Mutations in an antibody Fv directed at an ACB domain-containing protein

The target was an ACB (acyl-CoA-binding) domain-containing protein, or possibly one domain of it. The site ran along a helix near the N terminus, through the following loop and onto neighbouring helices.

Target sequence: MSEEISAQLKNEFNETSELAKSLPIGVTNQEKLQLYAHFKQANEGDINTDRPGMMDFAGKAKWDEWNKLKGMSKQAAMEKYIQVYKDLKAKYVKD

Starting Fv: VH: EVQLLESGGGLVQPGGSLRLSCAASGLTIGRYRMTWVRQAPGKGLEWVSGITAAWNLIYYADSVKGRFTISRDNSKNTLYLQMNSLRAEDTAVYYCAKAKILRPSLDYWGQGTLVTVSS VL: DIQMTQSPSSLSASVGDRVTITCRSSQGFIKLFAWYQQKPEKAPQSLIYAASKLQSGVPSRFSGSGSGTDFTLTISNLQPEDFATYYCQQQRNGQYTFGGGTKVEIK

Co-folded model of the target and the binder:
Amino acid sequence: MSEEISAQLKNEFNETSELAKSLPIGVTNQEKLQLYAHFKQANEGDINTDRPGMMDFAGKAKWDEWNKLKGMSKQAAMEKYIQVYKDLKAKYVKD
Amino acid sequence: EVQLLESGGGLVQPGGSLRLSCAASGLTIGRYRMTWVRQAPGKGLEWVSGITAAWNLIYYADSVKGRFTISRDNSKNTLYLQMNSLRAEDTAVYYCAKAKILRPSLDYWGQGTLVTVSS
Amino acid sequence: DIQMTQSPSSLSASVGDRVTITCRSSQGFIKLFAWYQQKPEKAPQSLIYAASKLQSGVPSRFSGSGSGTDFTLTISNLQPEDFATYYCQQQRNGQYTFGGGTKVEIK
Repeated sequence: MSEEISAQLKNEFNETSELAKSLPIGVTNQEKLQLYAHFKQANEGDINTDRPGMMDFAGKAKWDEWNKLKGMSKQAAMEKYIQVYKDLKAKYVKD
Repeated sequence: EVQLLESGGGLVQPGGSLRLSCAASGLTIGRYRMTWVRQAPGKGLEWVSGITAAWNLIYYADSVKGRFTISRDNSKNTLYLQMNSLRAEDTAVYYCAKAKILRPSLDYWGQGTLVTVSS
Repeated sequence: DIQMTQSPSSLSASVGDRVTITCRSSQGFIKLFAWYQQKPEKAPQSLIYAASKLQSGVPSRFSGSGSGTDFTLTISNLQPEDFATYYCQQQRNGQYTFGGGTKVEIK
């Protein structure tokens, strides 16, 4: 059985991911990693690659953050991605 | 006052190269998504390339992919477009433009620089 | 393939008229849609963002609307300074696409 994800939620997630491409400099690395990890979980589900090795510090951080979401459904990841985006918008876009 | 000033345009032969610059003042170029948009004489607007801020992702229109390279130098507050293997259809005014925060809308544009590709 | 059709390509109108310009896209998101005005030999200027929100300094006679695949720019009470070319624009997959433009000319 495929996941039960409404067309409305998929549309909002896709729109939100496009908006996030214009995220400004000034957000923290952790904020960026939260968007990245929920995006990966929403699209691909649980992480299924090995942790990157020596000298790939950015890749390790991305892997570690995605791995924390293991077991989260794709629907829940979409909802949390949208919520993380809304929190960032409220913090960085005044009005 | 925000200003974007393009330079580096000129006349070049087909197959040649040019490097366009967009110097910014009144804004920090590395903070925002930046774009290049061109307009051939008497024609409409065509998006060419963009570079994002937080993600540092780079995008190209299919018509320029493999020939053009967008980059920026934050220490000089300048955006660049390296154009190689130029063709007649690349003849246009090239604009530099800045996107809004968390929106694709381009709220500041430069005056443009003309690139003419002709033998 | 992103398909975006802007219509009409040109129109003639008189001062005081109400004009409507449309863009149809195979897919579009309201928050990713924008409109620009360009006067001859000038750079484009932002007019509307997020389909319906006026850019700062834009007169209220401009309005935008749309959902799904159909987006509309309306100019009420057309003024002499509104004779220009208008472009719609969207973002999809990180790329921008502009409509073909609509030249609004004095009748």

All complexes here were computed, and the binding outcomes drawn from them were predictions rather than measurements. Numbering is sequential along each chain. Antibody residues are labelled heavy or light, and all others belong to the target.

At the start, the light chain covered the helix. Light Phe29 lay against Asn11, Asn14 and Glu15, while CDR-L1 hydrogen-bonded to Glu15 and CDR-L3 to Glu18. The heavy chain held the adjoining stretch through main-chain hydrogen bonds, pairing heavy Leu102 with Ser22, heavy Ala54 with Leu23 and heavy Arg31 with Ile25. Heavy Trp55 sat among Lys21, Leu23, Lys32 and Leu35.

1. Threonine in place of heavy Arg103 (CDR-H3), with tyrosine in place of light Arg92 (CDR-L3), made the modelled interaction stronger. The heavy arginine had sat near the like-charged Lys89, whereas threonine only brushed Leu19 and Ser22. Light position 92 stayed marginal to Glu18, but light Phe29 now reached that glutamate and the light Gly28 backbone bonded to Asn11. Relief of repulsion was a plausible cause, although neither mutation was tested alone. This variant became the current lead.

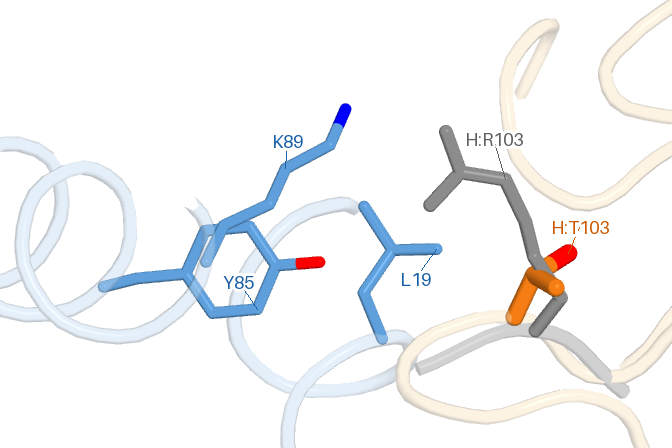
Threonine (orange) in place of heavy Arg103 (gray), with target Leu19, Tyr85 and Lys89 in blue. Dashes in these pictures mark polar contacts in a single prediction; the description keeps to bonds found in a majority of the models.

2. With tyrosine in place of heavy Gly30, glutamine in place of heavy Trp55 and tyrosine in place of light Gln91, the modelled interaction became much weaker. The tryptophan had supplied broad packing and a hydrogen bond to the Ala20 backbone, and light Gln91 had bonded to Glu18. Either loss could have mattered, but the variant could not be placed reliably, leaving its contacts unknown.

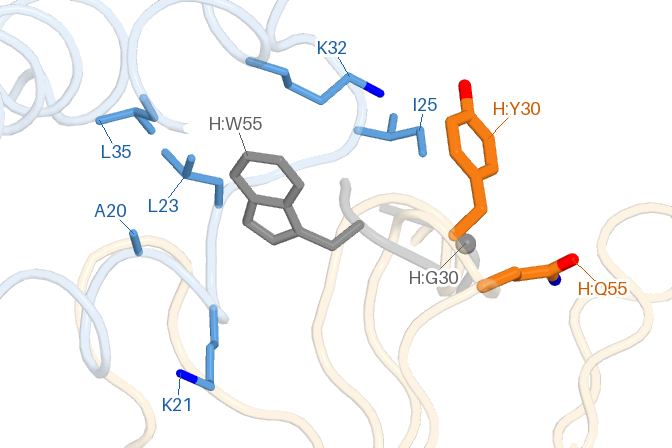
Glutamine in place of heavy Trp55 and tyrosine in place of heavy Gly30, overlaid on the earlier pose with target Ala20, Lys21, Ile25 and Lys32.

3. Glycine in place of heavy Ala53, in CDR-H2, left the modelled interaction about the same. The alanine's contact with Pro24 disappeared, as did the main-chain bond from heavy Leu102 to Ser22. Neither seemed essential here, and the current lead was kept.

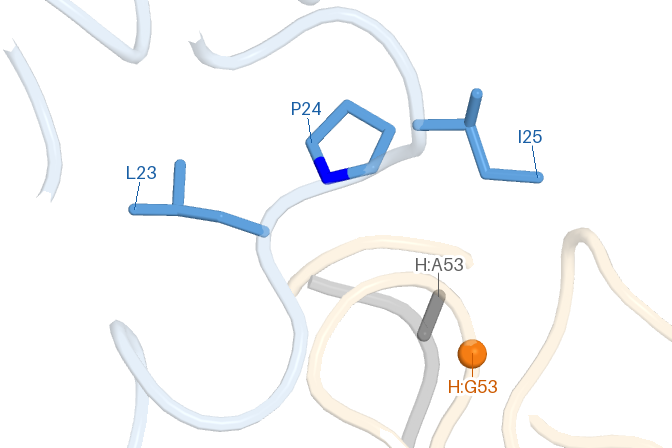
Glycine in place of heavy Ala53, beside target Leu23, Pro24 and Ile25.

4. Tryptophan in place of heavy Arg31 and tyrosine in place of heavy Lys100 weakened the modelled interaction greatly. In the current lead, the arginine only grazed Pro24 and Ile25, and the lysine Ser22, so lost contacts explained little. The rings may have been hard to accommodate, but no dependable complex emerged to show it.

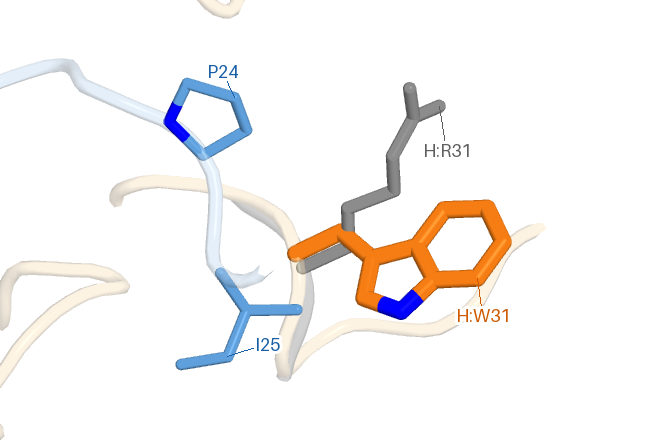
Tryptophan in place of heavy Arg31, overlaid on the earlier pose with target Pro24 and Ile25.

5. Lysine in place of light Gly94, in CDR-L3, gave a weaker modelled interaction. The backbone still bonded to Glu18, and the new side chain lay against Lys21, perhaps bringing positive charges too close. Hydrogen bonds from heavy Leu102 to Ser22 and light Gly28 to Asn11 were also lost.

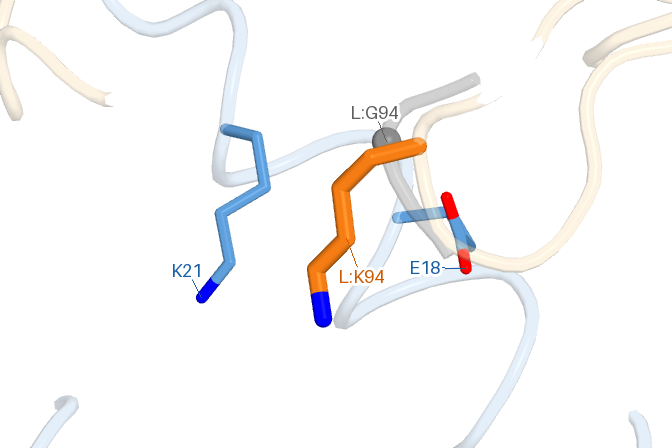
Lysine in place of light Gly94, with target Glu18 and Lys21.

6. This variant carried valine in place of heavy Ile101 and phenylalanine in place of light Leu32, and its modelled interaction was far weaker. Valine touched Val93 where isoleucine had touched Pro24, while phenylalanine kept the leucine's partners, Glu15, Glu18 and Leu19. Heavy Leu57 replaced heavy Tyr59 against Lys21, and the same Ser22 and Asn11 bonds disappeared. Such scattered changes suggested a shifted fit, attributable to neither mutation separately.

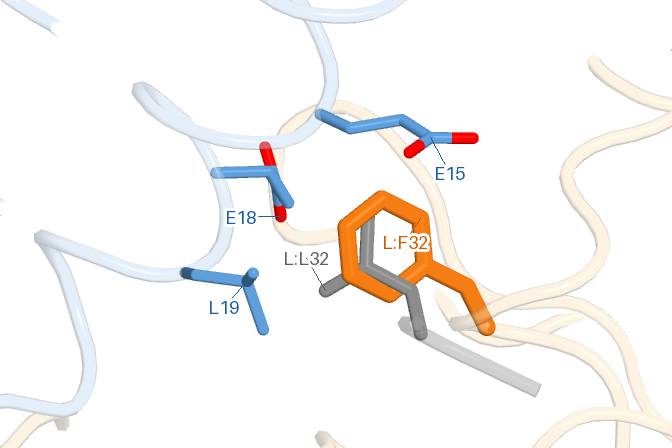
Phenylalanine in place of light Leu32, with target Glu15, Glu18 and Leu19.

7. Glutamate in place of heavy Trp55, together with valine in place of light Leu32, weakened the modelled interaction. Glutamate retained only Lys32 from the tryptophan's partners, and valine only Leu19 from the leucine's. The heavy chain also lost its main-chain bonds with Ser22 and Leu23, and heavy Ile101 left Pro24. An opposite charge beside Lys32 apparently could not make up for the combined losses.

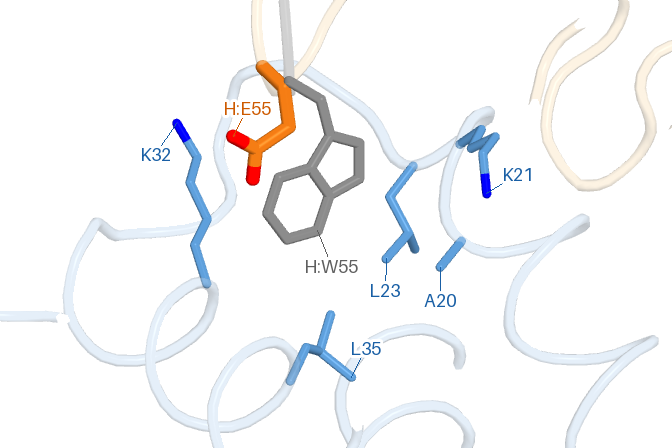
Glutamate in place of heavy Trp55, with target Ala20, Lys21, Leu23, Lys32 and Leu35.

8. Tyrosine in place of heavy Arg31, glycine in place of heavy Leu102 and threonine in place of light Leu32 strengthened the modelled interaction. The CDR-H1 tyrosine settled against Pro24 and Ile25 and made a main-chain bond with Ile25. Glycine gave up packing against Leu23, Lys89 and Val93 but preserved backbone bonds to Ser22 and Tyr85, while threonine kept only Leu19. Heavy Arg33 engaged Ser22 and heavy Ala53 reached Ile25, although heavy Trp55 left Lys21. A closer fit around the nonpolar loop may have outweighed the losses. All three mutations entered the current lead.

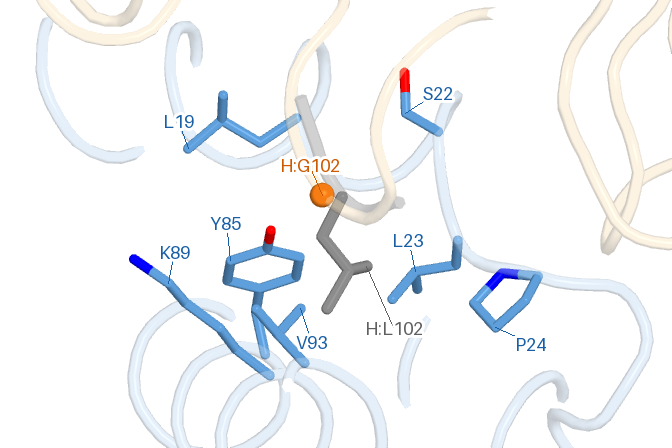
Glycine in place of heavy Leu102, with target residues including Ser22, Leu23, Tyr85, Lys89 and Val93.

9. With glutamine in place of heavy Ala54 and isoleucine in place of heavy Gly102, the modelled interaction got weaker. Glutamine reached along the loop and bonded to the Gly26 and Val27 backbones, but the alanine's main-chain pairing with Leu23 was gone. Isoleucine traded the Ser22 and Tyr85 bonds for contact with Lys89 and Val93, and heavy Tyr31 lost its Pro24 packing and Ile25 bond. New side-chain contacts seemed a poor exchange for backbone pairing.

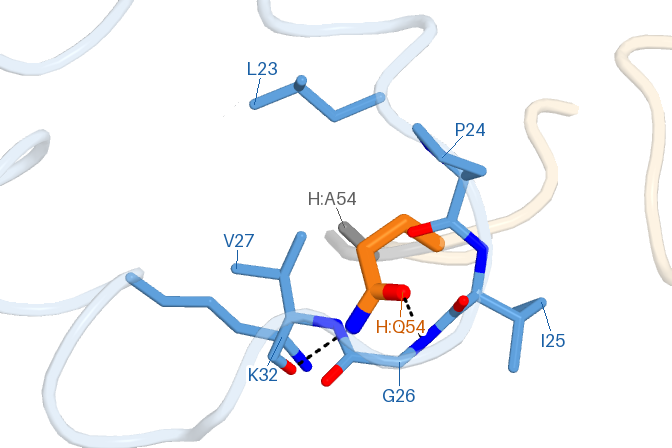
Glutamine in place of heavy Ala54, with target Leu23 through Val27 and Lys32.

10. Glutamine in place of heavy Ala54, now with tyrosine in place of light Gly28 and leucine in place of light Phe29, made the modelled interaction much weaker. The glutamine again bonded to Gly26 and Val27, and the Leu23 and Ile25 pairings again disappeared, suggesting that a longer side chain disturbed the loop's fit. On the helix, tyrosine met Asn11, but leucine covered only Asn14 and Glu15, a shorter stretch than the phenylalanine had.

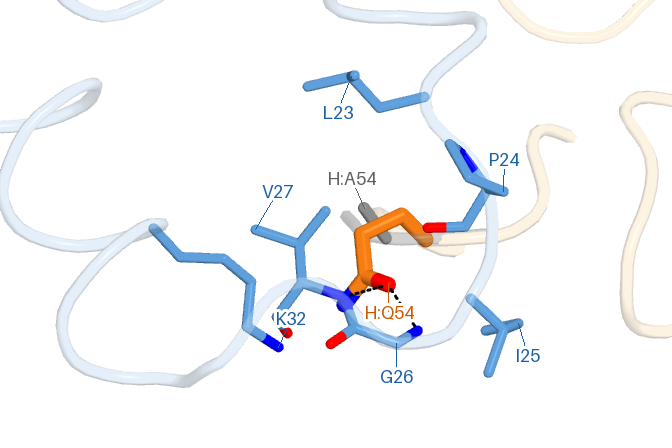
Glutamine in place of heavy Ala54 in this variant, beside target Leu23 through Val27 and Lys32.

11. Serine in place of heavy Thr52 and leucine in place of heavy Tyr59 made little difference to the modelled interaction. Both original CDR-H2 residues had rested against Lys21. Serine scarcely reached it and leucine made no lasting contact, but heavy Leu57 took up the lysine, which may have compensated. Neither mutation was retained.

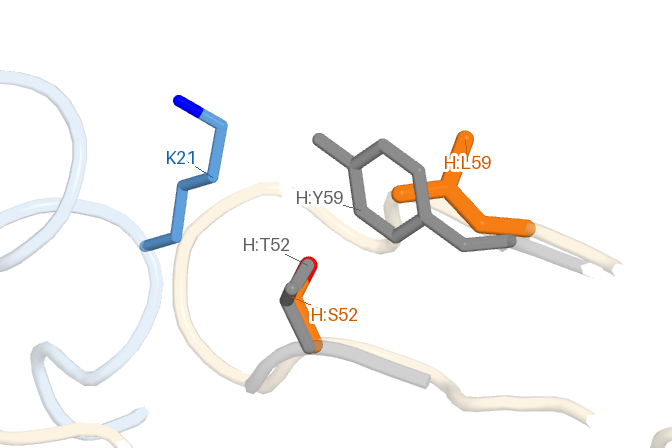
Serine in place of heavy Thr52 and leucine in place of heavy Tyr59, with target Lys21.

12. Threonine in place of heavy Trp55 and tyrosine in place of heavy Ile101 produced a far weaker modelled interaction. No trustworthy arrangement of the complex was found. Threonine was presumably too short to span Ala20, Lys32 and Leu35 as the indole had, and tyrosine may have crowded the isoleucine's place against Pro24 and Val93.

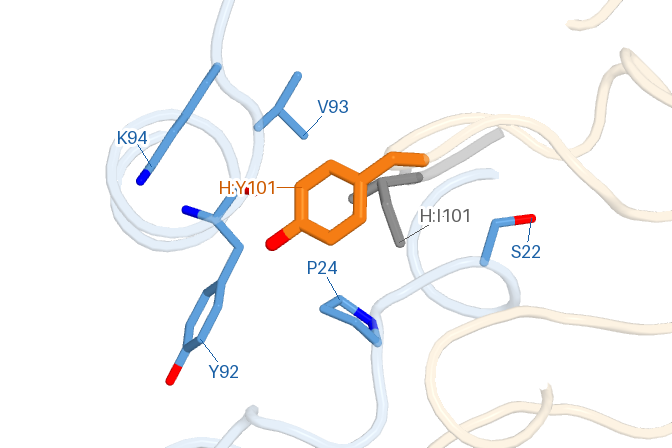
Tyrosine in place of heavy Ile101, overlaid on the earlier pose with target Ser22, Pro24, Tyr92, Val93 and Lys94.

13. Arginine in place of light Phe29 sharply weakened the modelled interaction. It kept Asn14 and Glu15 but lost the ring's contacts with Asn11 and Glu18. Light Thr32 also left Leu19, and light Gln91 lost its bond to the Glu18 backbone. Despite the nearby acids, this position appeared to need a flat packing surface more than a positive charge.

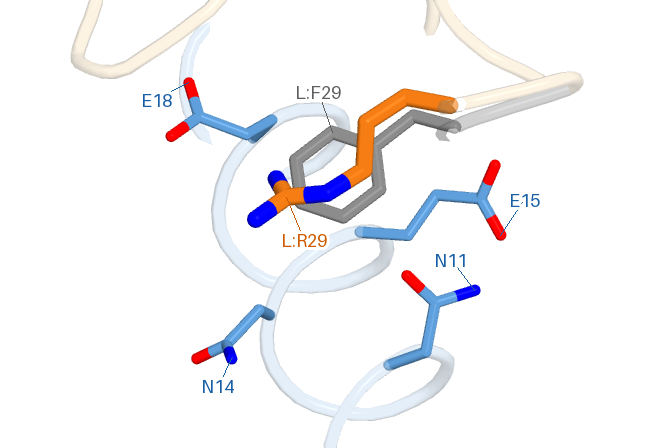
Arginine in place of light Phe29, with target Asn11, Asn14, Glu15 and Glu18.

14. With arginine in place of heavy Lys100, the modelled interaction was essentially unchanged. Both residues merely skimmed Ser22, consistent with a charge-preserving exchange at the margin of the interface. The current lead kept its lysine.

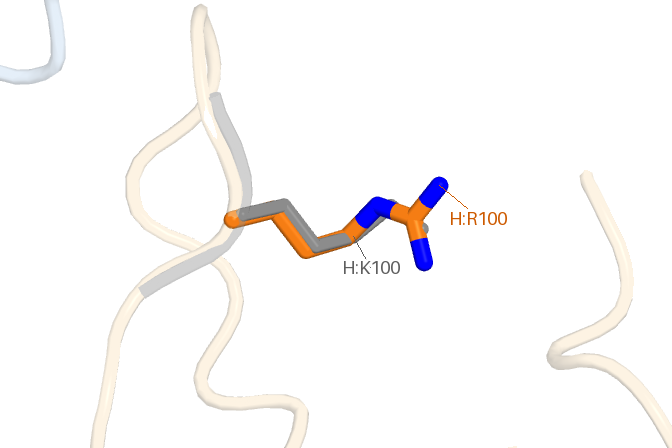
Arginine in place of heavy Lys100, with no target residue close enough to draw.

15. Leucine in place of light Ile30 and glycine in place of light Lys31 left the modelled interaction weaker. Both original residues had bonded to Glu15 through their backbones, and the lysine had lain across Glu15 and Leu19. Neither replacement held a steady contact, and the bonds from heavy Trp55 to Ala20 and light Gln91 to the Glu18 backbone were lost. Glycine may have loosened CDR-L1 while removing a complementary charge, though its effect was not isolated.

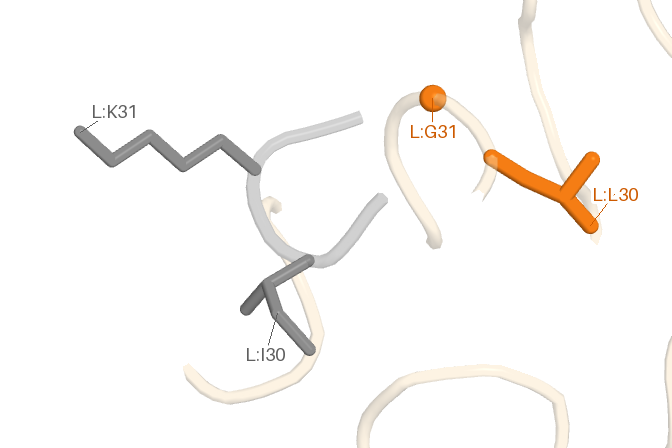
Glycine in place of light Lys31 and leucine in place of light Ile30, with the earlier binder overlaid on the new pose and no target residue close enough to draw.

16. Isoleucine in place of heavy Ala53 was combined with histidine in place of heavy Pro104, and the modelled interaction became much weaker. The alanine had fitted against Pro24 and Ile25, whereas the proline hardly met Leu19 and Ser22. Crowding at the target loop or a reshaped CDR-H3 could have been responsible, but the variant's position was too uncertain to tell.

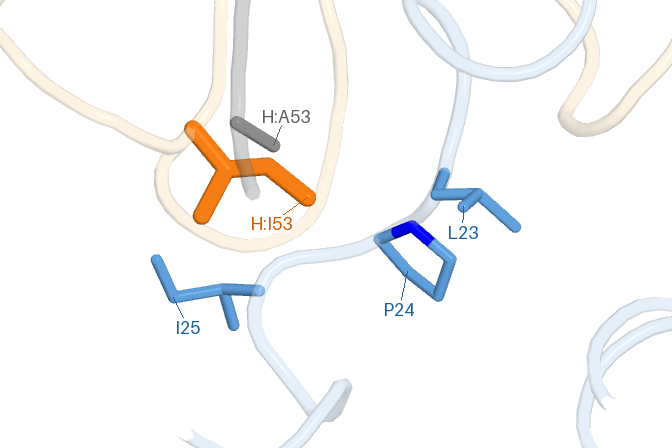
Isoleucine in place of heavy Ala53, overlaid on the earlier pose with target Leu23, Pro24 and Ile25.

17. Aspartate in place of heavy Gly102 gave a stronger modelled interaction. The new side chain lay against Lys89 and Val93, and heavy Trp55 regained Lys21. The glycine's bonds to Ser22 and Tyr85 were lost, along with those from heavy Thr103 to Ser22 and light Gln91 to the Glu18 backbone. Leucine and isoleucine had also reached Lys89 and Val93, so the aspartate's advantage plausibly came from its negative charge, although no salt bridge was identified. The mutation was kept.

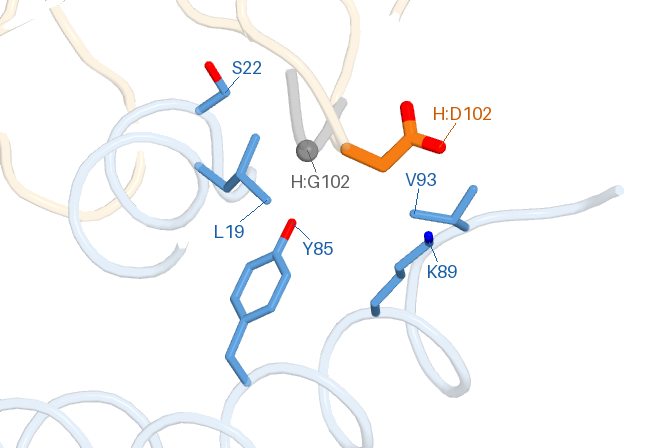
Aspartate in place of heavy Gly102, with target Leu19, Ser22, Tyr85, Lys89 and Val93.

That variant was the best overall, with a modelled interaction far stronger than the starting Fv's and a confidently predicted interface. It carried heavy Tyr31, heavy Asp102, heavy Thr103, light Thr32 and light Tyr92.

Final Fv: VH: EVQLLESGGGLVQPGGSLRLSCAASGLTIGYYRMTWVRQAPGKGLEWVSGITAAWNLIYYADSVKGRFTISRDNSKNTLYLQMNSLRAEDTAVYYCAKAKIDTPSLDYWGQGTLVTVSS VL: DIQMTQSPSSLSASVGDRVTITCRSSQGFIKTFAWYQQKPEKAPQSLIYAASKLQSGVPSRFSGSGSGTDFTLTISNLQPEDFATYYCQQQYNGQYTFGGGTKVEIK

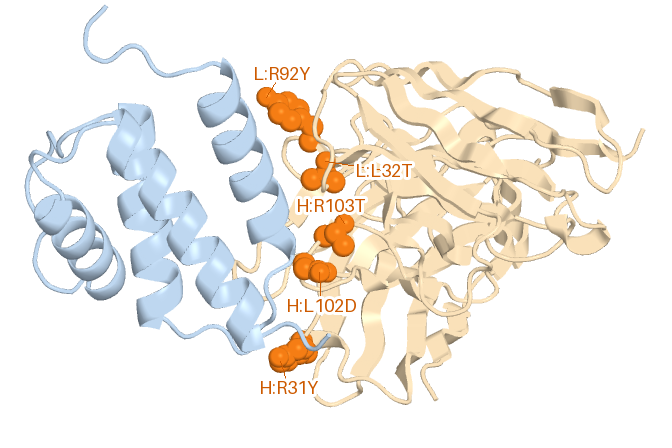
The final complex, with the target in pale blue, the binder in pale orange and side chains that differ from the start as orange spheres.

Along the target helix, the predictions favored an aromatic ring at light Phe29, the hold of light Ile30 and light Lys31 on Glu15, and CDR-L3 hydrogen bonds to Glu18, with glycine preferred to lysine at light position 94. Around the target loop, they favored small residues at heavy positions 53 and 54 beside the large indole of heavy Trp55. Every variant that enlarged those alanines or replaced that tryptophan was predicted to be weaker, though each carried other mutations. Heavy Tyr31 and heavy Ile101 supplied nonpolar packing around Pro24, again without being tested alone.

Near target Lys89, the predictions favored an acid at heavy position 102 and, less certainly, a neutral residue at heavy position 103. Light Lys53 remained close to that lysine, a possible repulsion left untested. Heavy positions 52, 59 and 100 tolerated modest changes. The predicted liabilities were added bulk against the loop, loss of the aromatic anchors, and new positive charge in place of the light-chain residues fitted to the helix.